# Tuning a minibinder against a bacterial AAA+ ATPase domain-containing protein

The binder covers a largely nonpolar surface of its target, a bacterial AAA+ ATPase domain-containing protein, where loops carry prolines and aromatic rings, with charged residues scattered around them. The binder itself has 71 residues in three helices.

Target sequence: MSRSGQVVVVTGPPGSGKSTVAEVLATSAQRPTVHMLTDTFYRWIRTGYIAPYLEEAAQQNEVVIGVIAEAAARYATGDYDVILDGIVGPWFLDKLHSVLRRHEIATSYVVLRPRLDVALSRASGRGADELTLPEPISQLNAQFGDLVELERHVVDSSDRTVEQTVAQITDGLARNDYLLP

Starting binder: RSRRERLERFWLMLWAMEEVEGEVRRAAGTDELEAVKEELADHFRSKFGDDPEYYRFLMDFLDAVVEEVTR

A model of the two together, with the target as the first chain:
């Protein structure tokens, strides 16, 4: 039997290069592959949009994440691989993955984590010393239990080209390094 | 706050940064830019106002991106 497509979530902070890496993964793939941007689904809300990080957005987010997950699942059951590109934290991932698991779709989670000073400079256009870094950002490490569980999903992109990062991810995907259980 | 709550809040801050980039760059070169800036500032005050380090960082980040698109 032909295998269903898989879903690969590519996430990271602004300035991590996630969309560039996702596009190269999608265009260099050996199978039909979709580059799906989570932001696009939010931009389709033309009236009543609520910024997703606000508590008021909880019901909106449940709907949008469900739509994203079902769209990804539909492509995957149609034998497309899906590169899902967006800000996908553990909470978002839990909801997304619960849908994909019901469809028996293999899901990999890849977190691009450059050095924080590099990411901020890329995103803001300012030098690394021009912004005051919040304590939680400066402490992205193994001291949090949930963060420790995520470390095997983390790809350091700080000093690598897009091509090098893509090669690392491609190799890791082949080894199931990023596969969610 | 628990470890899980702190991690979730961090990811929400990353989402806020992504929205800054998207909304400010969309509004760049239009007369909507100042209204977008004010709306984002209100959101940050509402969500992160009790986290002074997060709030200050997001305001500095917003100012930086606005400055970049108005050069």
């Amino acid at each position: 039997m032909s295998r269903s497509g898989q879903v690969v979530v590519v996430t990271g902070p602004p300035g991590s290069g996630k969309s560039t890496v996702a596009e190269v993964l999608a265009t260099s793939a050996q199978r039909p592959t979709v580059h799906m941007l989570t932001d696009t689904f939010y931009r389709w809300i033309r009236t009543g949009y609520i910024a997703p990080y606000l508590e008021e957005a909880a019901q909106q987010n449940e709907v949008v994440i469900g739509v994203i997950a079902e769209a990804a699942a539909r492509y995957a059951t149609g034998d497309y691989d899906v590169i899902l590109d967006g800000i996908v934290g553990p909470w978002f991932l839990d909801k997304l993955h619960s849908v994909l698991r019901r469809h028996e779709i293999a899901t990999s989670y890849v977190v691009l984590r450059p050095r924080l000073d590099v990411a901020l400079s890329r995103a803001s256009g300012r030098g690394a010393d021009e912004l005051t870094l919040p304590e939680p950002i400066s402490q992205l490490n193994a001291q949090f239990g949930d963060l420790v569980e995520l470390e095997r999903h983390v790809v350091d992109s700080s000093d690598r080209t897009v091509e090098q990062t893509v090669a690392q991810i491609t190799d890791g995907l082949a080894r199931n390094d990023y596969l969610l259980p | 706050r628990s470890r899980r709550e702190r991690l979730e809040r961090f990811w929400l801050m990353l989402w806020a940064m992504e929205e800054v980039e998207g909304e400010v760059r969309r509004a760049a070169g239009t007369d909507e830019l100042e209204a977008v800036k004010e709306e984002l500032a209100d959101h940050f005050r509402s969500k992160f106002g009790d986290d002074p380090e997060y709030y200050r960082f997001l305001m500095d980040f917003l100012d930086a991106v606005v400055e970049e698109v108005t050069r």

All structures and binding effects here come from a computer model, not from measurement. Each round alters the parent sequence, meaning the best design so far, and its changes carry forward only if it ranks better. Residues belong to the binder unless marked as the target's.

## Round 1: S46R+K47A

Q: On helix 2, S46 has no lasting contact, while K47 lies against target Y53 and pairs with target E55. What does S46R+K47A do?

A: It ranks better and becomes the parent sequence. R46 rests on target L54 and forms a salt bridge with target E56, while A47 still meets target Y53. The positive charge may be better placed at 46, though neither change is tested alone.

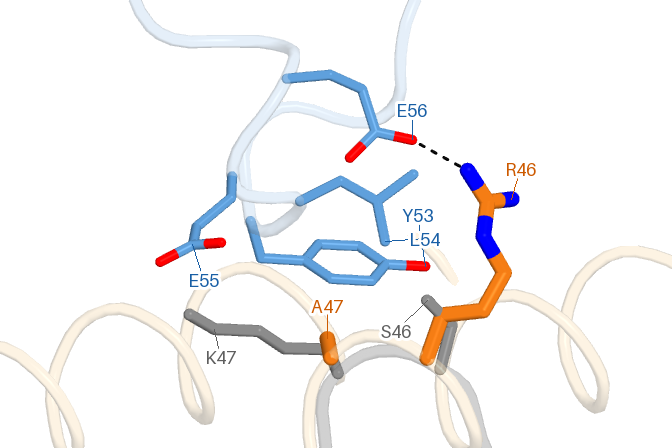
S46R+K47A near target Y53, L54, E55 and E56, with old side chains gray, new ones orange and target residues blue. The close-ups each come from a single predicted structure, whose polar contacts are dashed; only those that persist from model to model count as bonds in the text.

## Round 2: F10W+F48R

Q: F10 on helix 1 sits against target L140 and F144, and F48 on helix 2 grazes target Y53. How does F10W+F48R fare?

A: It scores far below the parent sequence. W10 keeps target L140 but trades target F144 for target Q139 and Q143, and R48 finds no partner. The larger ring may fit poorly, or arginine may disturb the binder's own packing.

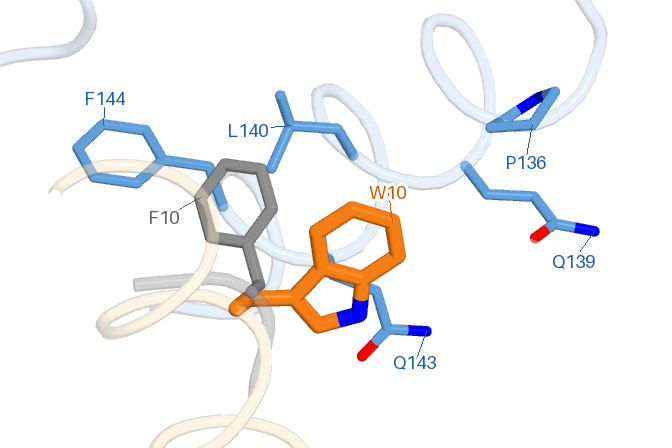
F10W beside target Q139, L140, Q143 and F144.

## Round 3: W15F+L40A

Q: W15 on helix 1 nestles among target Y42, P52, I87 and F92, while L40 on helix 2 brushes target Y53. What follows from W15F+L40A?

A: The ranking hardly moves. F15 keeps those neighbors except target F92, and A40 loses touch with the target. A smaller ring seems adequate here.

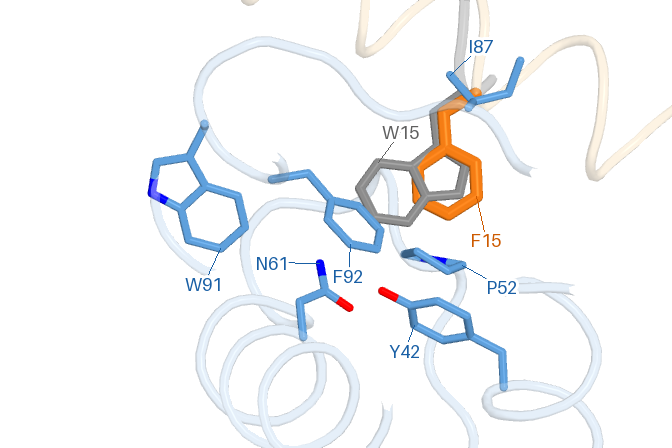
W15F among target Y42, P52, I87 and F92.

## Round 4: E8D+E19V

Q: On helix 1, E8 leans on target W91, and E19 hydrogen-bonds to target Y49 and Y53. Where does E8D+E19V rank?

A: It scores above the parent sequence, so both changes stay. D8 only skims target P90 and W91, while V19 settles against target P52 and Y53. A compact nonpolar group may suit these rings better than a charge that must shed water, although D8 could also contribute.

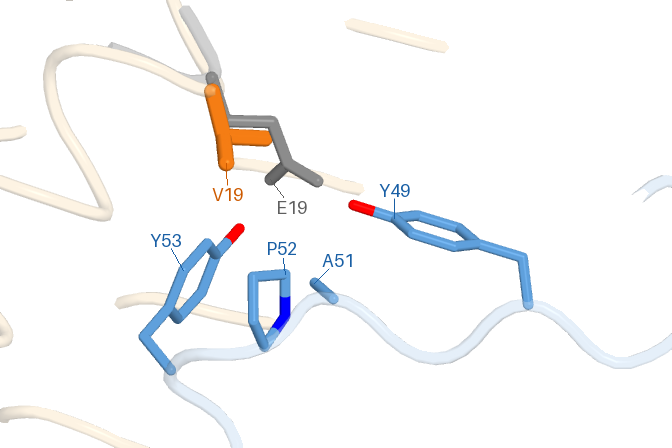
E19V beside target Y49, P52 and Y53.

## Round 5: M17D+R56F

Q: M17 on helix 1 touches target P14 and L120, whereas R56 on helix 3 has no regular target partner. What is the effect of M17D+R56F?

A: The pair is predicted to destabilize the complex greatly. D17 keeps only target P14, F56 stays unengaged, and contacts with target A123 and the salt bridge from E67 to target R126 disappear. A charge in a nonpolar patch is a plausible cause, but R56F may share the blame.

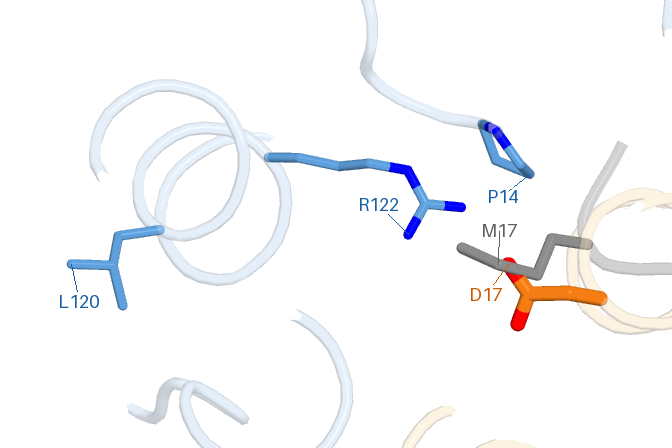
M17D near target P14 and L120.

## Round 6: L40H

Q: L40 on helix 2 only just reaches target Y53. What happens with L40H?

A: By the model, this variant is more likely to bind, and it becomes the parent sequence. H40 lies against target Y53 and hydrogen-bonds to it, as H43 gives up its own bond there. E23 also gains a hydrogen bond to target Y49. The benefit may come from a better overall fit around this loop.

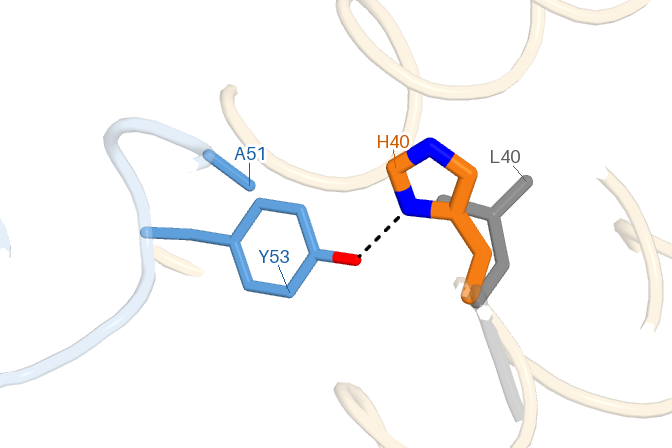
L40H next to target A51 and Y53.

## Round 7: R4M+M13S

Q: On helix 1, R4 forms a salt bridge with target D94, and M13 meets target I137. Does R4M+M13S matter?

A: It scores about level with the parent sequence. M4 loses the bridge, and S13 scarcely reaches target I137, suggesting that neither contact is essential.

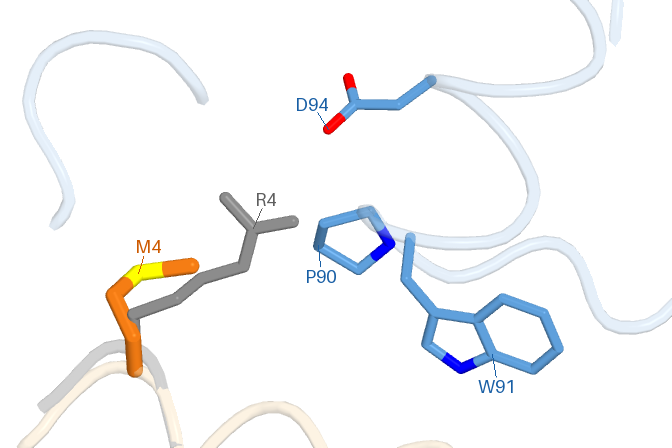
R4M near target P90, W91 and D94.

## Round 8: H43Q

Q: H43 on helix 2 rests against target Y53 and L54. How does H43Q compare?

A: The two rank about the same. Q43 keeps both contacts and adds a hydrogen bond to target Y53, which perhaps only replaces one with water.

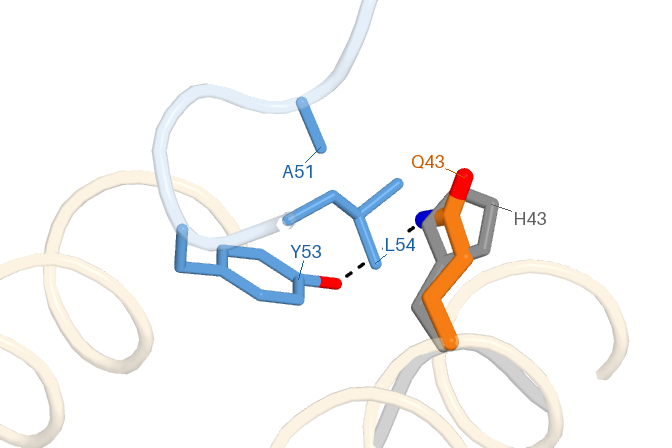
H43Q beside target Y53 and L54.

## Round 9: Y54V

Q: Y54 on helix 3 leans on target I137. What comes of Y54V?

A: Predicted binding is essentially unchanged. V54 only brushes target P134, P136 and I137, so the large ring appears dispensable.

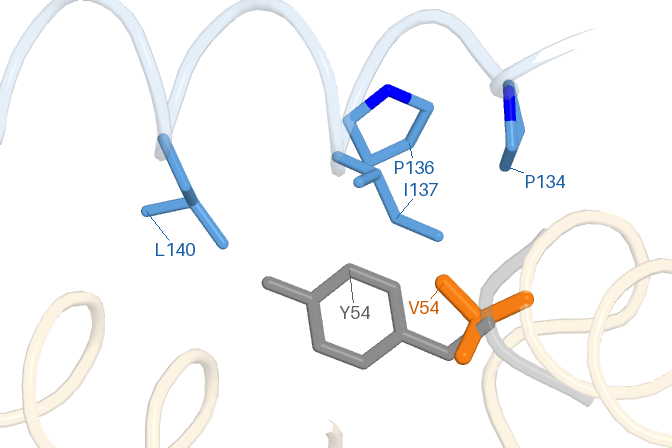
Y54V near target P134, P136 and I137.

## Round 10: E23S

Q: E23 on helix 1 hydrogen-bonds to target Y49. How does E23S rank?

A: It roughly ties with the parent sequence. S23 makes no lasting contact, which suggests that the bond adds little.

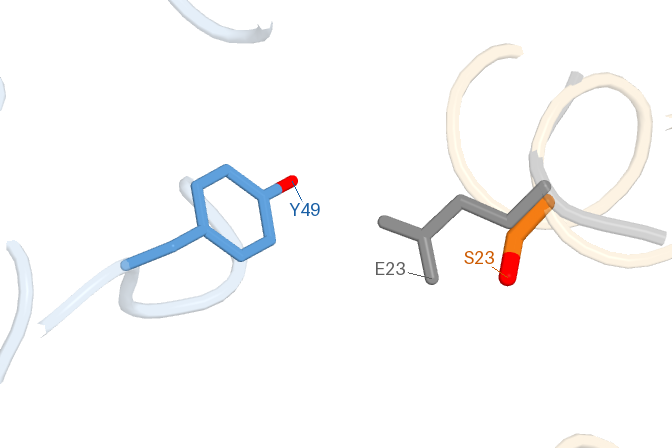
E23S beside target Y49.

## Round 11: H40V

Q: H40 touches target Y53 and hydrogen-bonds to it. What does H40V do?

A: The ranking stays about the same, and H40 remains. V40 merely grazes target Y53, as leucine did, so the hydrogen bond alone seems unable to explain round 6. The contacts leave this unresolved.

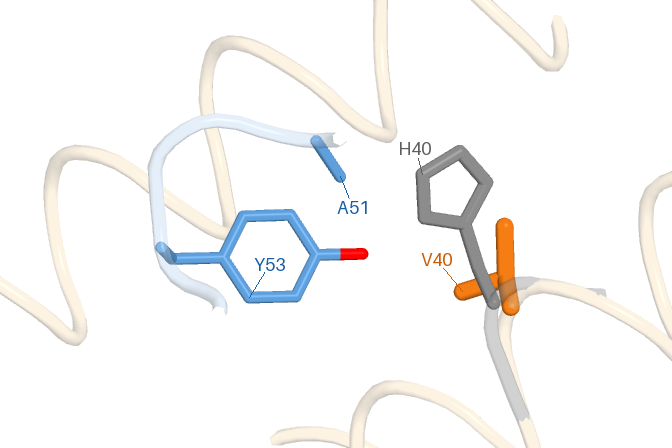
H40V next to target A51 and Y53.

## Round 12: E18W+V19G

Q: On helix 1, E18 pairs with target K18 and touches target I87, while V19 meets target P52 and Y53. What follows from E18W+V19G?

A: The variant ranks worse. W18 reaches target P14, D39 and I87 but forfeits the salt bridge, and G19 holds no contact. Glycine probably leaves a gap and weakens the helix, though the bulky tryptophan may also cost something.

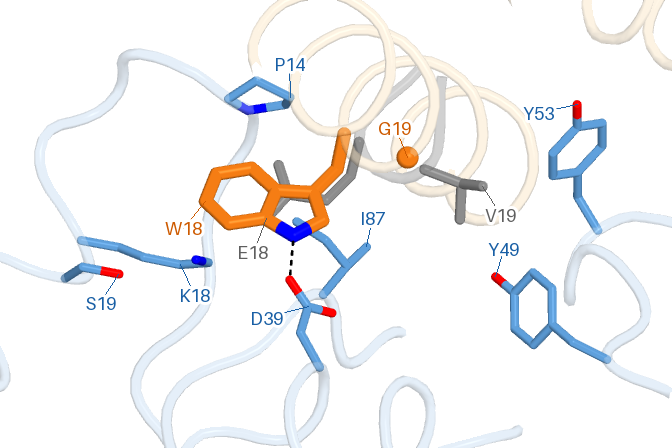
E18W+V19G among target P14, K18, D39, Y53 and I87.

## Round 13: E18D+A47M

Q: E18 bridges to target K18, and A47 on helix 2 sits against target Y53. How does E18D+A47M fare?

A: The model sees little difference. D18 loses the bridge and lies near the like charge of target D39, while M47 extends to target L54 and E55. Either both effects are small or they offset each other.

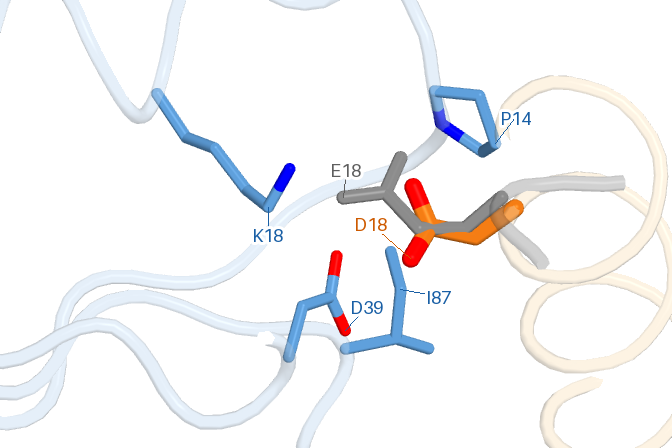
E18D near target K18, D39 and I87.

## Round 14: E23F

Q: E23 holds its hydrogen bond to target Y49. What if E23F puts a ring there?

A: It ranks alongside the parent sequence. F23 rests on target Y49 instead. With glutamate, serine and phenylalanine faring alike, this position looks permissive.

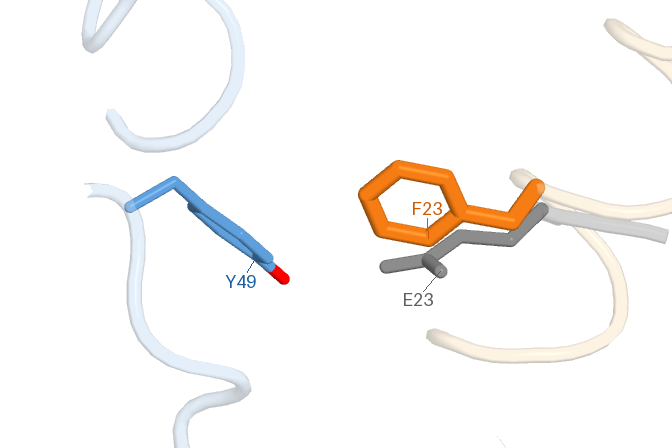
E23F beside target Y49.

## Round 15: R6F+V19W

Q: On helix 1, R6 skims target L140, and V19 lies against target P52 and Y53. Where does R6F+V19W land?

A: This design is less likely to bind, by the model. F6 touches target P136, and W19 spreads across target D39, Y42, R43, Y49, P52 and Y53, adding hydrogen bonds. However, R3 loses its salt bridge to target D146, and L7 leaves target L147. Added bulk at either site may shift the helix.

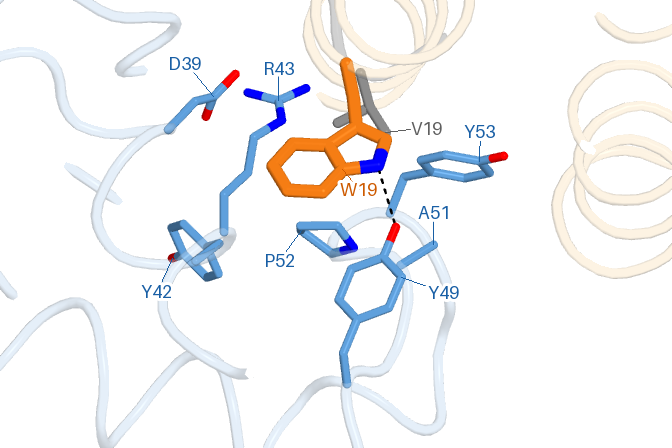
V19W among target D39, Y42, R43, Y49, P52 and Y53.

## Round 16: W15V+M17V

Q: W15 contacts target Y42, P52, I87, W91 and F92, while M17 meets target P14 and L120. What does W15V+M17V bring?

A: Predicted binding holds about steady. V15 keeps only target I87, and V17 only target P14. Staying nonpolar may suffice, although the contacts do not explain why so much lost packing costs so little.

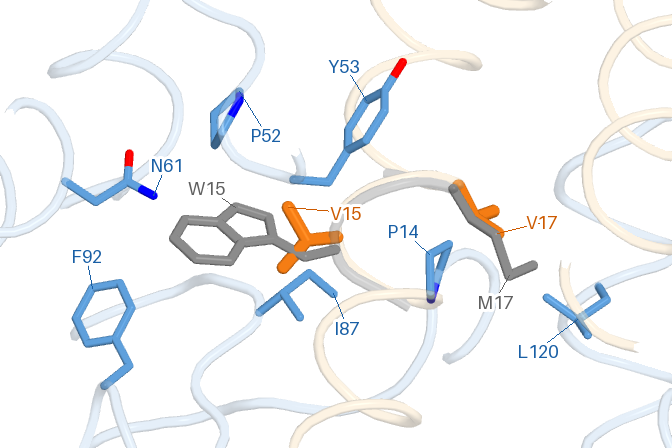
W15V+M17V near target P14, P52, I87, F92 and L120.

## Round 17: R4T+E68D

Q: R4 pairs with target D94, and E68 on helix 3 brushes target A123, S124 and G125. How does R4T+E68D compare?

A: It scores much like the parent sequence. D68 settles on target S124 and G125, while T4 drops the salt bridge, which again appears optional.

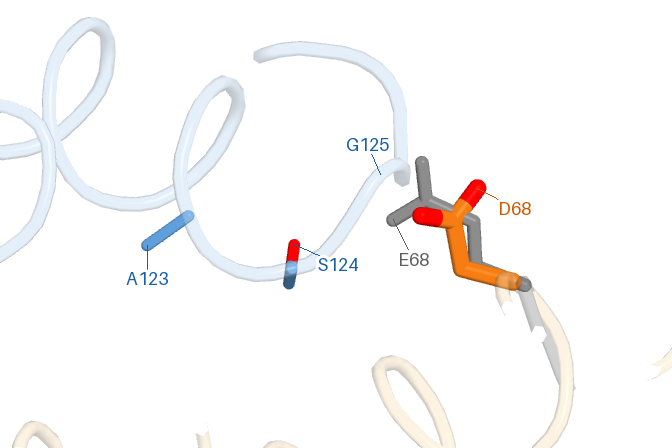
E68D beside target A123, S124 and G125.

## Round 18: R25Q+A64E

Q: R25 on helix 1 hydrogen-bonds to the backbone of target A123, and A64 on helix 3 touches target R126. What results from R25Q+A64E?

A: The ranking is much the same. Q25 loses the hydrogen bond, and E64 forms a salt bridge with target R126 as E67 loses its own. One bridge probably just replaces another.

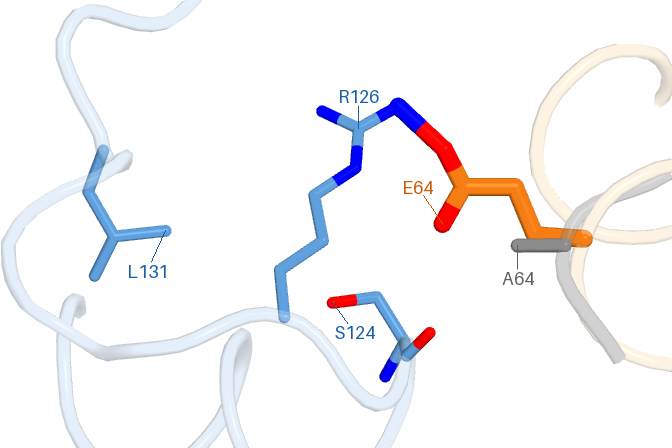
A64E near target S124, R126 and L131.

## The resulting design and what the target wants

The best design comes from round 6 and carries E8D+E19V+L40H+S46R+K47A. It ranks far better than the start, and the model is confident of its interface.

Final binder: RSRRERLDRFWLMLWAMEVVEGEVRRAAGTDELEAVKEEHADHFRRAFGDDPEYYRFLMDFLDAVVEEVTR

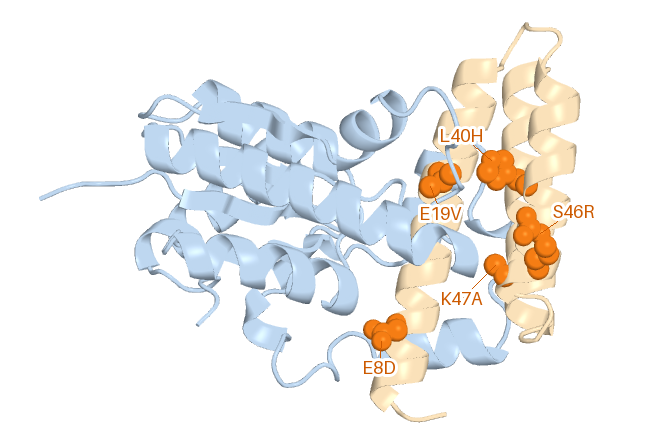
The whole final complex, with the target pale blue, the binder pale orange and side chains that differ from the start as orange spheres.

The predictions favor a nonpolar face on helix 1: F10 against target L140 and F144, M17 against target P14 and L120, and a compact V19 against target P52 and Y53. W11, never varied, lies along target I87 to P90. Positions 15 and 17 tolerate smaller nonpolar side chains.

On helix 2, they favor histidine over leucine at 40, beside target Y53, with valine about as good as histidine. They also favor R46, reaching target E56, together with A47. Positions 4, 23, 43 and 54 accept the alternatives tried.

The changes to avoid, each seen only within a pair, are tryptophan at 10, 18 or 19, aspartate at 17 and glycine at 19, and their partners F48R, R56F and R6F remain suspect too. Overall, the model appears to favor side chains of suitable size and polarity over simply adding contacts.